This site poses a mixed chemical problem: the target, a toxin, presents a strand with backbone groups that can hydrogen-bond, a charged glutamate, and aliphatic and aromatic side chains all around. A binder has to accommodate them together. Every structure and outcome here is computed, and nothing has been measured.

Target sequence: MIFEYDPAQSAANLEKHGIDFEAAQALWADELALEIPARTTDEPRFLVIGKIGDRHWAAVITYRGAAVRIISVRRARDQEIAYYESL

Starting nanobody: DVQLVESGGGLVHPGGSLRLSCAASGRTDSIKTMGWFRQAPGKDREFVAAILWILGITYYADSVQGRFTISRDNDKNSVYLQMNSLKPEDTAVYYCAASRAKRVYPLESLVDYWGRGTQVTVSS

Predicted structure:
Amino acid sequence: MIFEYDPAQSAANLEKHGIDFEAAQALWADELALEIPARTTDEPRFLVIGKIGDRHWAAVITYRGAAVRIISVRRARDQEIAYYESL
Amino acid sequence: DVQLVESGGGLVHPGGSLRLSCAASGRTDSIKTMGWFRQAPGKDREFVAAILWILGITYYADSVQGRFTISRDNDKNSVYLQMNSLKPEDTAVYYCAASRAKRVYPLESLVDYWGRGTQVTVSS
């Protein structure tokens, strides 16, 4: 998996949400991760819900060819956790 | 050891409709996403549509949005692609695809199983 991101946005995400986009790449090691469409105006975006350790995270991404561009990452909300836990 | 068998391809005039079917057999309980790709002559294979099996959430390529509908039949382990308002640029071999990942946008590298393909030709 190839990742892209804006380093300034990654640093801001660490300050705001407690995770940078390097650490967030561990979401793609979760084979149970859920990817669904996210709201978008221009380029298509997706929400990835998964676990890193015992914590659930939600990442907003887009695709650039085969690369994943990480846009933002935050702790998952209760409904997103419920979606993730539903098989 | 999942087999995917497409059907429903053929020749149709512009503005016409076709319904593609893909039946999955074998160890299908691990399949989390099914969908369609297509390859026109001289072009790379491209994503068309996908459906998450459990949640029923769908995603479509921009070029087919509003004209194509993907659906599923859990009892028959099958997915369907209803193709309406067909255009000559929809001419391609259509491939059924399946993935063990719960991802609505399957990169080709994430596809675990491919069908043999079915030809769709839209010609005036």
């Amino acid at each position: 998996m190839i990742f892209e991101y804006d380093p300034a946005q990654s640093a801001a995400n660490l300050e705001k949400h407690g995770i940078d986009f390097e650490a967030a790449q561990a979401l793609w090691a979760d084979e149970l991760a859920l990817e669904i469409p996210a709201r978008t105006t221009d380029e298509p975006r997706f929400l990835v819900i998964g676990k890193i350790g015992d914590r659930h995270w939600a990442a907003v991404i887009t695709y650039r060819g085969a690369a994943v561009r990480i846009i933002s990452v935050r702790r998952a909300r209760d409904q997103e956790i419920a979606y993730y836990e539903s098989l | 050891d999942v087999q995917l068998v497409e059907s429903g391809g053929g020749l149709v005039h512009p503005g016409g409709s076709l319904r593609l079917s893909c039946a999955a057999s074998g160890r299908t309980d691990s399949i989390k996403t099914m969908g369609w790709f297509r390859q026109a002559p001289g072009k790379d294979r491209e994503f068309v549509a996908a459906i998450l099996w459990i949640l029923g959430i769908t995603y479509y390529a921009d070029s087919v949005q509003g004209r194509f509908t993907i659906s599923r039949d859990n009892d028959k382990n099958s997915v369907y692609l209803q193709m309406n308002s067909l255009k000559p640029e929809d001419t391609a071999v259509y491939y059924c695809a399946a993935s063990r990942a719960k991802r609505v946008y399957p990169l080709e590298s994430l596809v675990d199983y491919w069908g043999r393909g079915t030809q769709v030709t839209v010609s005036s």

Numbering is sequential along each chain, not by an antibody scheme. The nanobody meets the toxin through CDR2 and CDR3. Each round mutates the baseline, meaning the best nanobody so far.

## Round 1: Tyr59

For proline in place of Tyr59, predicted binding is far lower. This CDR2 tyrosine rests against the toxin's Pro37 and Phe46, whereas the mutant has no reliable docked position. Proline removes the aromatic surface and restricts the backbone, and either could be responsible.

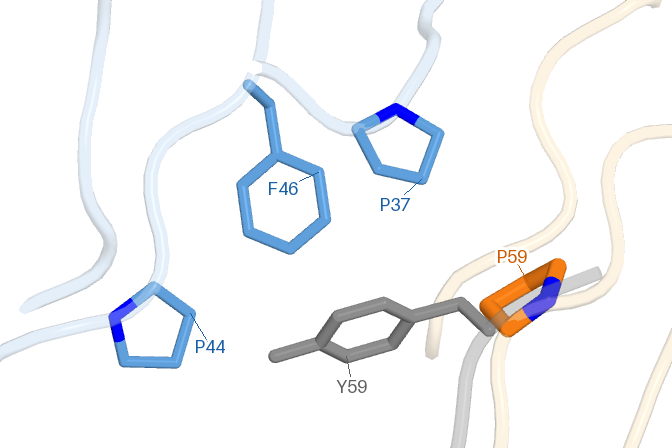
Proline in place of Tyr59 near the toxin's Pro37, Pro44 and Phe46, with the old side chain gray, the new one orange and target residues blue. Dashes in these pictures mark polar contacts in a single prediction; a bond that most other predictions lack is treated as absent in the text.

## Round 2: Ile57

Here's my read on leucine in place of Ile57: a predicted loss in affinity. In CDR2, isoleucine touches the toxin's Ile36 and Pro37, but leucine keeps only Ile36. The binder's Leu55 picks up target Leu87, apparently without compensating. These side chains are isomers, so branching seems to matter.

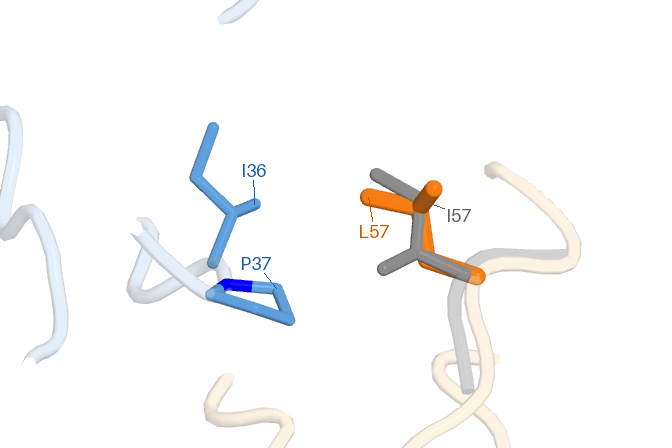
Leucine in place of Ile57, with target Ile36 and Pro37.

## Round 3: Ile57 and Val104

Grafting tryptophan in place of Ile57 and threonine in place of Val104 onto the baseline greatly loosens its predicted grip. Both original residues contact the toxin's Ile36 and Pro37, and no convincing complex forms without them. Tryptophan may crowd the patch, or threonine may bring an unwelcome hydroxyl. I can't separate the two.

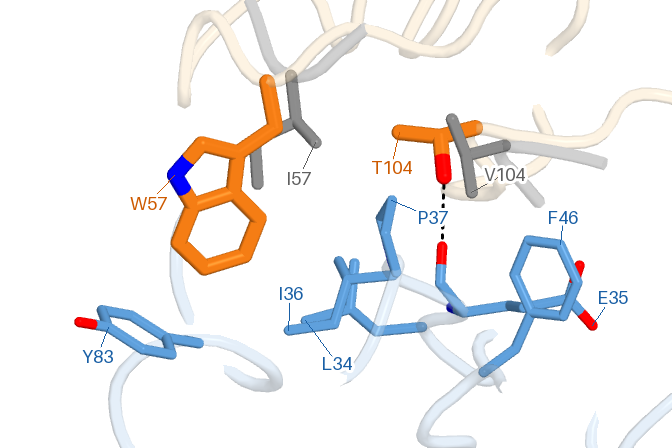
Tryptophan in place of Ile57 and threonine in place of Val104, with target Glu35, Ile36, Pro37 and Phe46.

## Round 4: Val104

For isoleucine in place of Val104, predicted binding is higher. This CDR3 residue still pairs its backbone with the toxin's Glu35 and nestles against Glu35, Ile36, Pro37 and Phe46. It adds another backbone hydrogen bond to Glu35, while the binder's Leu55 reaches target Leu87. The extra carbon probably fills the space better while preserving strand-friendly beta branching. Ile104 joins the baseline.

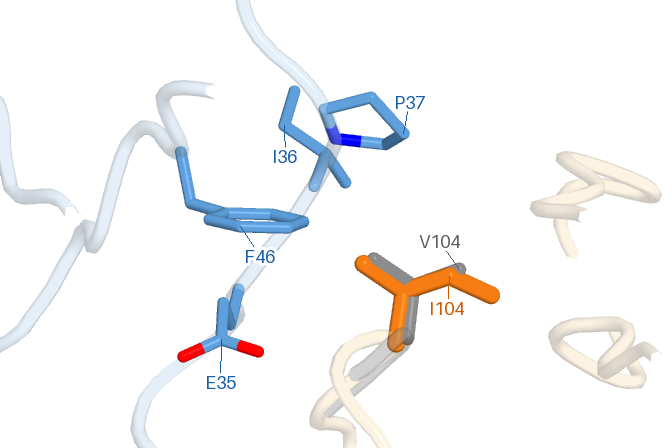
Isoleucine in place of Val104, with target Glu35, Ile36, Pro37 and Phe46.

## Round 5: Arg103

My read on phenylalanine in place of Arg103 is a predicted gain in affinity. The arginine forms a salt bridge with the toxin's Glu35 in the starting model, but in the current baseline it merely lies against it. Phenylalanine keeps that contact and adds target Trp28 and Ala33. Covering this nonpolar surface seems worth more than the charge, and Phe103 stays.

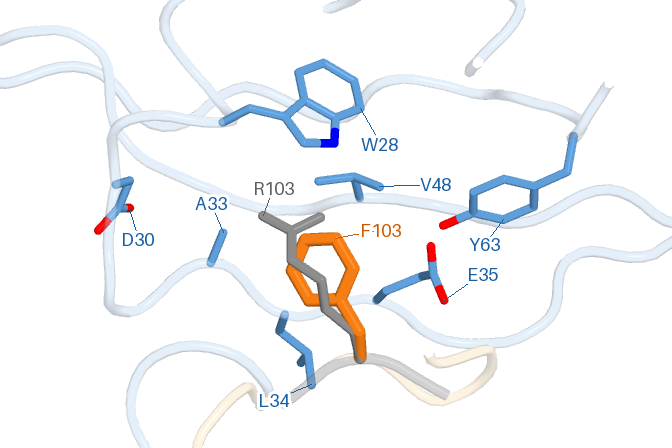
Phenylalanine in place of Arg103, with target Trp28, Ala33 and Glu35.

## Round 6: Lys102

Putting tyrosine in place of Lys102 sharply weakens the modelled grip. This CDR3 lysine lies along the toxin's Leu32, Ala33, Leu34 and Leu87, hydrogen-bonds to the Leu32 backbone and pairs its own backbone with Glu35. The mutant finds no dependable pose. A rigid ring probably cannot copy a flexible chain with a hydrogen-bond donor at its tip.

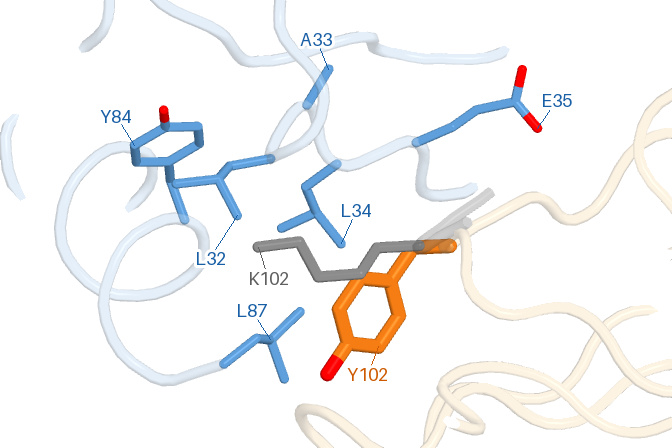
Tyrosine in place of Lys102, laid onto the earlier design's pose, with target Leu32, Ala33, Leu34 and Leu87.

## Round 7: Ala101 and Pro106

For leucines in place of both Ala101 and Pro106, expected binding is higher. Neither original CDR3 residue has a persistent contact. Leu101 only grazes the toxin's Glu31 and Leu106 still has no stable partner, though the binder's Leu110 now meets target Met1. The loop may settle differently, but the contacts don't show which mutation helps. Both carry forward.

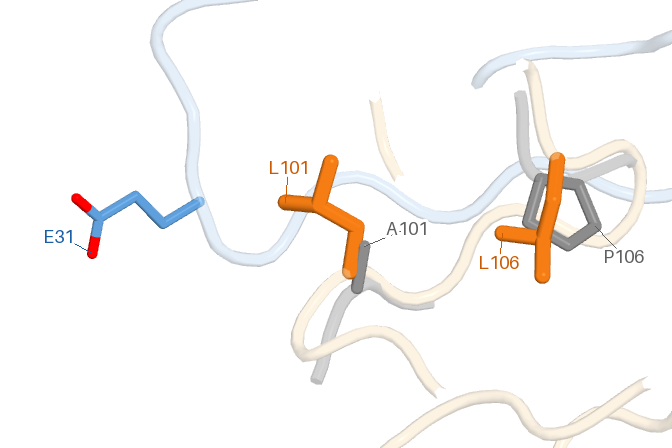
Leucines in place of Ala101 and Pro106, with target Glu31.

## Round 8: Lys32 and Lys102

I read glutamate in place of Lys32, together with phenylalanine in place of Lys102, as a large predicted loss. The binder's Lys32, in CDR1, has no lasting contact, while Lys102 grips the toxin's Leu32 to Glu35 stretch. The mutant doesn't dock convincingly. Given round 6, I suspect the ring at 102, although the charge reversal may contribute.

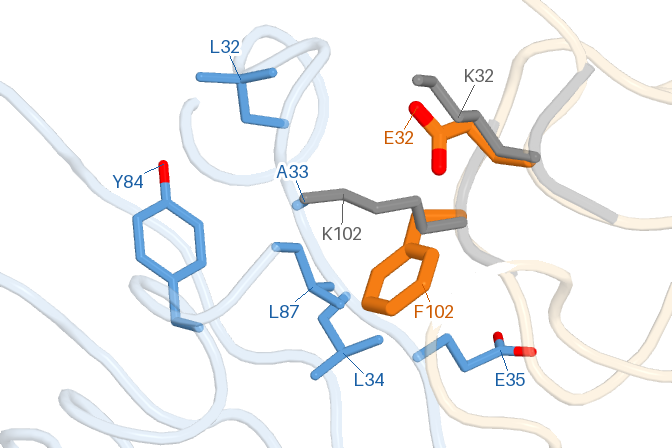
Phenylalanine in place of Lys102 and glutamate in place of Lys32, laid onto the earlier design's pose, with target Leu32 through Glu35.

## Round 9: Phe103

Grafting methionine in place of Phe103 onto the baseline loosens its predicted grip. Methionine retains the toxin's Glu35 but gives up Trp28 and Ala33. The binder's Leu55, Leu107 and Leu110 also lose target Tyr83, Ala66 and Met1, respectively. Hydrophobicity alone seems insufficient, so the broad ring probably matters.

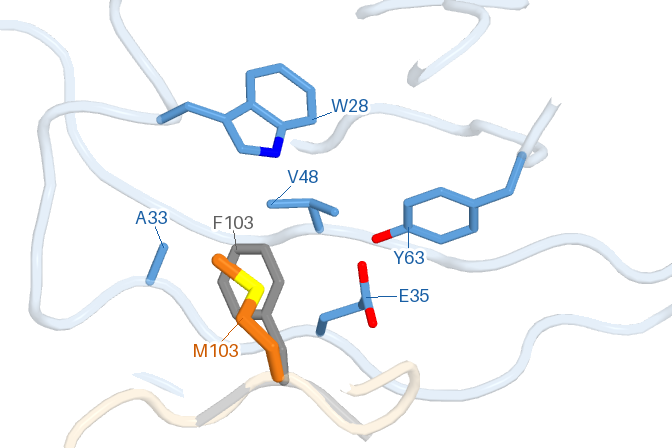
Methionine in place of Phe103, with target Trp28, Ala33 and Glu35.

## Round 10: Phe103

For proline in place of Phe103, computed binding is much lower. The ring that covers the toxin's Trp28, Ala33 and Glu35 is gone, and no trustworthy pose emerges. Proline may also distort the backbone between binder residues 102 and 104, which both pair with Glu35.

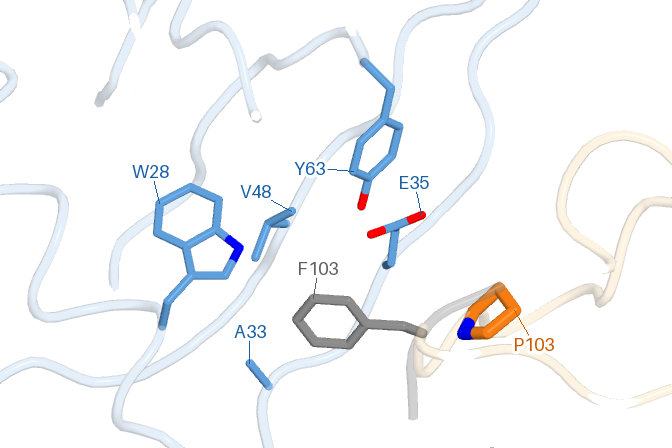
Proline in place of Phe103, with target Trp28, Ala33 and Glu35.

## Round 11: Tyr105

Here's my read on tryptophan in place of Tyr105: affinity is predicted to fall. Both side chains at this CDR3 position sit against the toxin's Phe46 and Tyr63, and the backbone hydrogen bond to Glu35 survives. The larger ring gains no partners, and the contacts don't explain the loss.

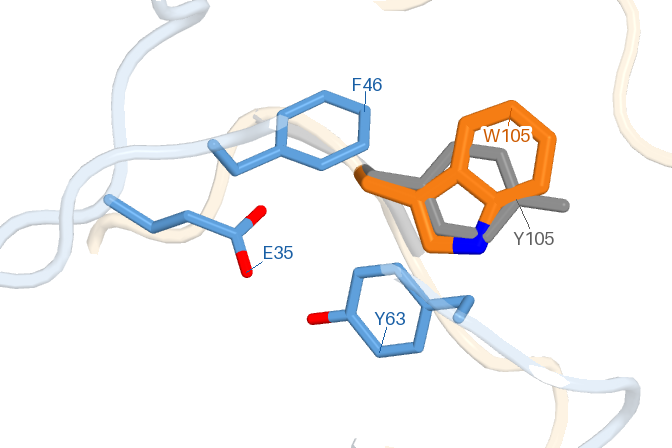
Tryptophan in place of Tyr105, with target Glu35, Phe46 and Tyr63.

## Round 12: Leu107

Introducing phenylalanine in place of Leu107 weakens the modelled hold. Either residue at this CDR3 position touches the toxin's Tyr63 and Ala66. Elsewhere, though, the binder's Leu55 loses target Tyr83 and its Leu110 loses Met1. The bulkier ring may nudge the nanobody out of its seat.

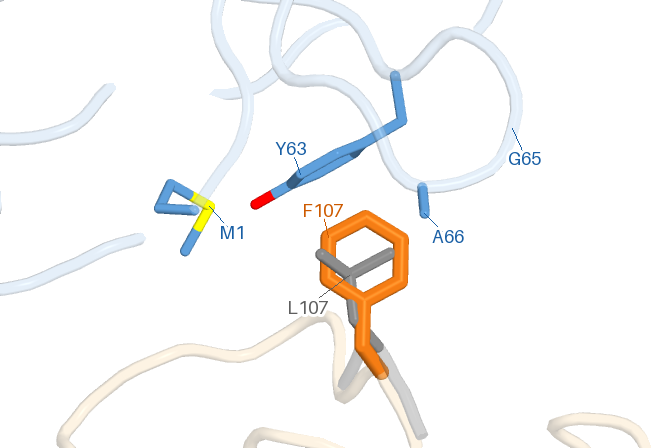
Phenylalanine in place of Leu107, with target Met1, Tyr63 and Ala66.

## Round 13: Tyr105

For isoleucine in place of Tyr105, predicted binding is lower. The backbone bond to the toxin's Glu35 and the contacts with Phe46 and Tyr63 persist, while the binder's Leu55 loses target Tyr83. With both a larger and a smaller replacement behind it, tyrosine may simply match this aromatic pair best in shape.

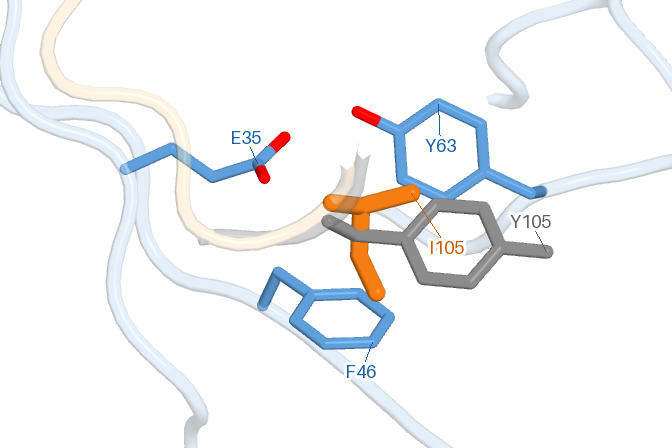
Isoleucine in place of Tyr105, with target Glu35, Phe46 and Tyr63.

## Round 14: Ile104

My read on arginine in place of Ile104 is a steep drop in predicted affinity. Isoleucine tucks against the toxin's Ile36, Pro37 and Phe46, whereas the arginine mutant has no credible binding mode. A long, charged side chain probably fits this greasy spot poorly, even with target Glu35 next door.

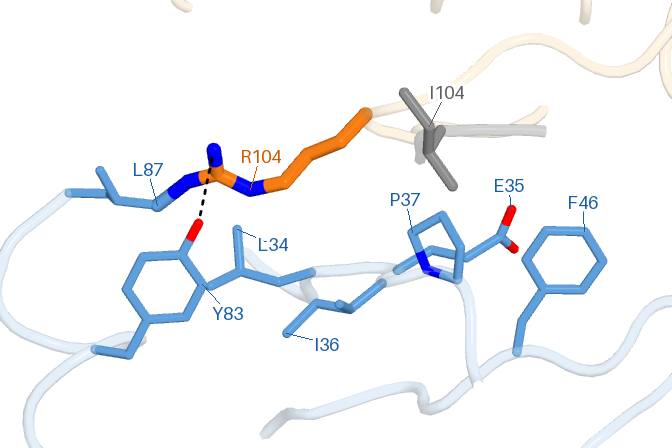
Arginine in place of Ile104, with target Glu35, Ile36, Pro37 and Phe46.

## Round 15: Leu110

Grafting valine in place of Leu110 onto the baseline leaves its predicted grip about unchanged. This CDR3 leucine leans on the toxin's Met1, which the shorter valine only brushes. That suggests the contact contributes little. The baseline keeps leucine.

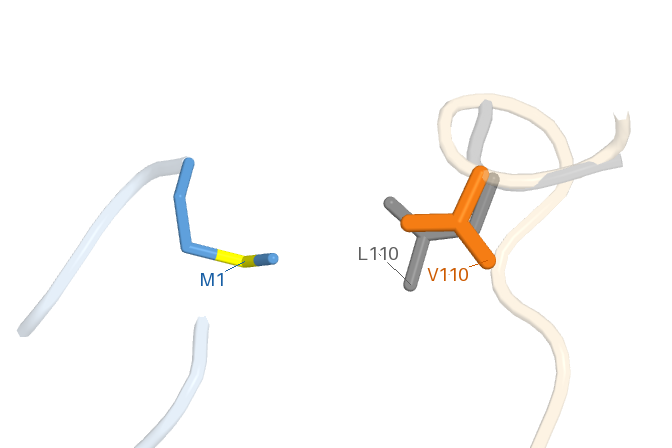
Valine in place of Leu110, with target Met1.

## Round 16: Leu55 and Tyr59

For phenylalanine in place of Leu55 plus asparagine in place of Tyr59, expected binding is lower. Phe55 keeps the toxin's Leu34 and Tyr83 but trades Leu87 for Ser86. Asn59 keeps target Phe46 and loses Pro37. Each CDR2 mutation gives up a nonpolar partner, so either could account for the loss.

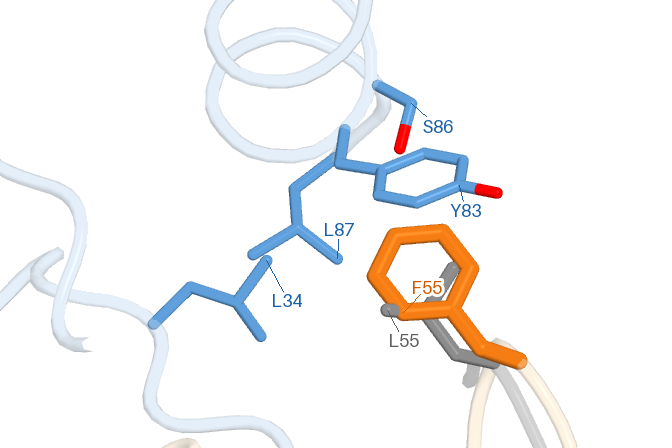
Phenylalanine in place of Leu55, with target Leu34, Tyr83, Ser86 and Leu87.

## What this target wants

The best design is the round 7 baseline, carrying Leu101, Phe103, Ile104 and Leu106. It has a confidently modelled interface and is predicted to bind far better than the starting nanobody.

Final sequence: DVQLVESGGGLVHPGGSLRLSCAASGRTDSIKTMGWFRQAPGKDREFVAAILWILGITYYADSVQGRFTISRDNDKNSVYLQMNSLKPEDTAVYYCAASRLKFIYLLESLVDYWGRGTQVTVSS

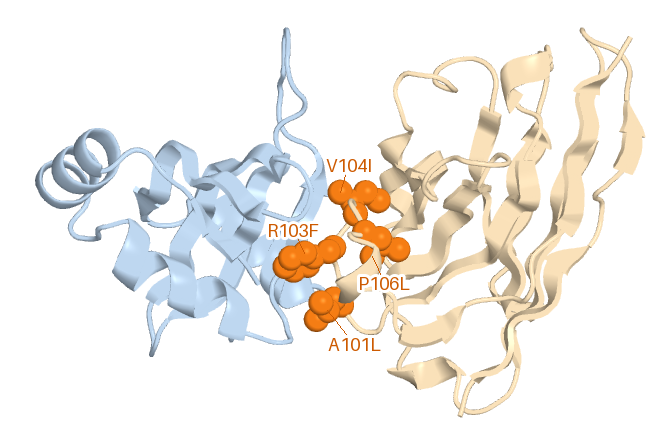
The final complex, with the target pale blue, the binder pale orange and side chains that differ from the start as orange spheres.

The predictions favor a CDR3 whose backbone hydrogen-bonds to the toxin's Glu35 through positions 102, 104 and 105. Among the side chains tried, they prefer flexible lysine at 102, phenylalanine at 103 over target Trp28 and Ala33, and beta-branched isoleucine at 104 against target Ile36, Pro37 and Phe46. Tyr105 and Leu107 cover the toxin's Phe46, Tyr63 and Ala66. Leucines at 101 and 106 are favored as a pair, while 110 tolerates valine.

In CDR2, the models support keeping Ile54, Leu55, Ile57 and Tyr59 as a largely nonpolar surface facing the toxin's Leu34, Pro37, Phe46, Tyr83 and Leu87. They argue most strongly against proline at 59 or 103, an aromatic ring at 102 and arginine at 104, and they also disfavor extra bulk at 105 or 107.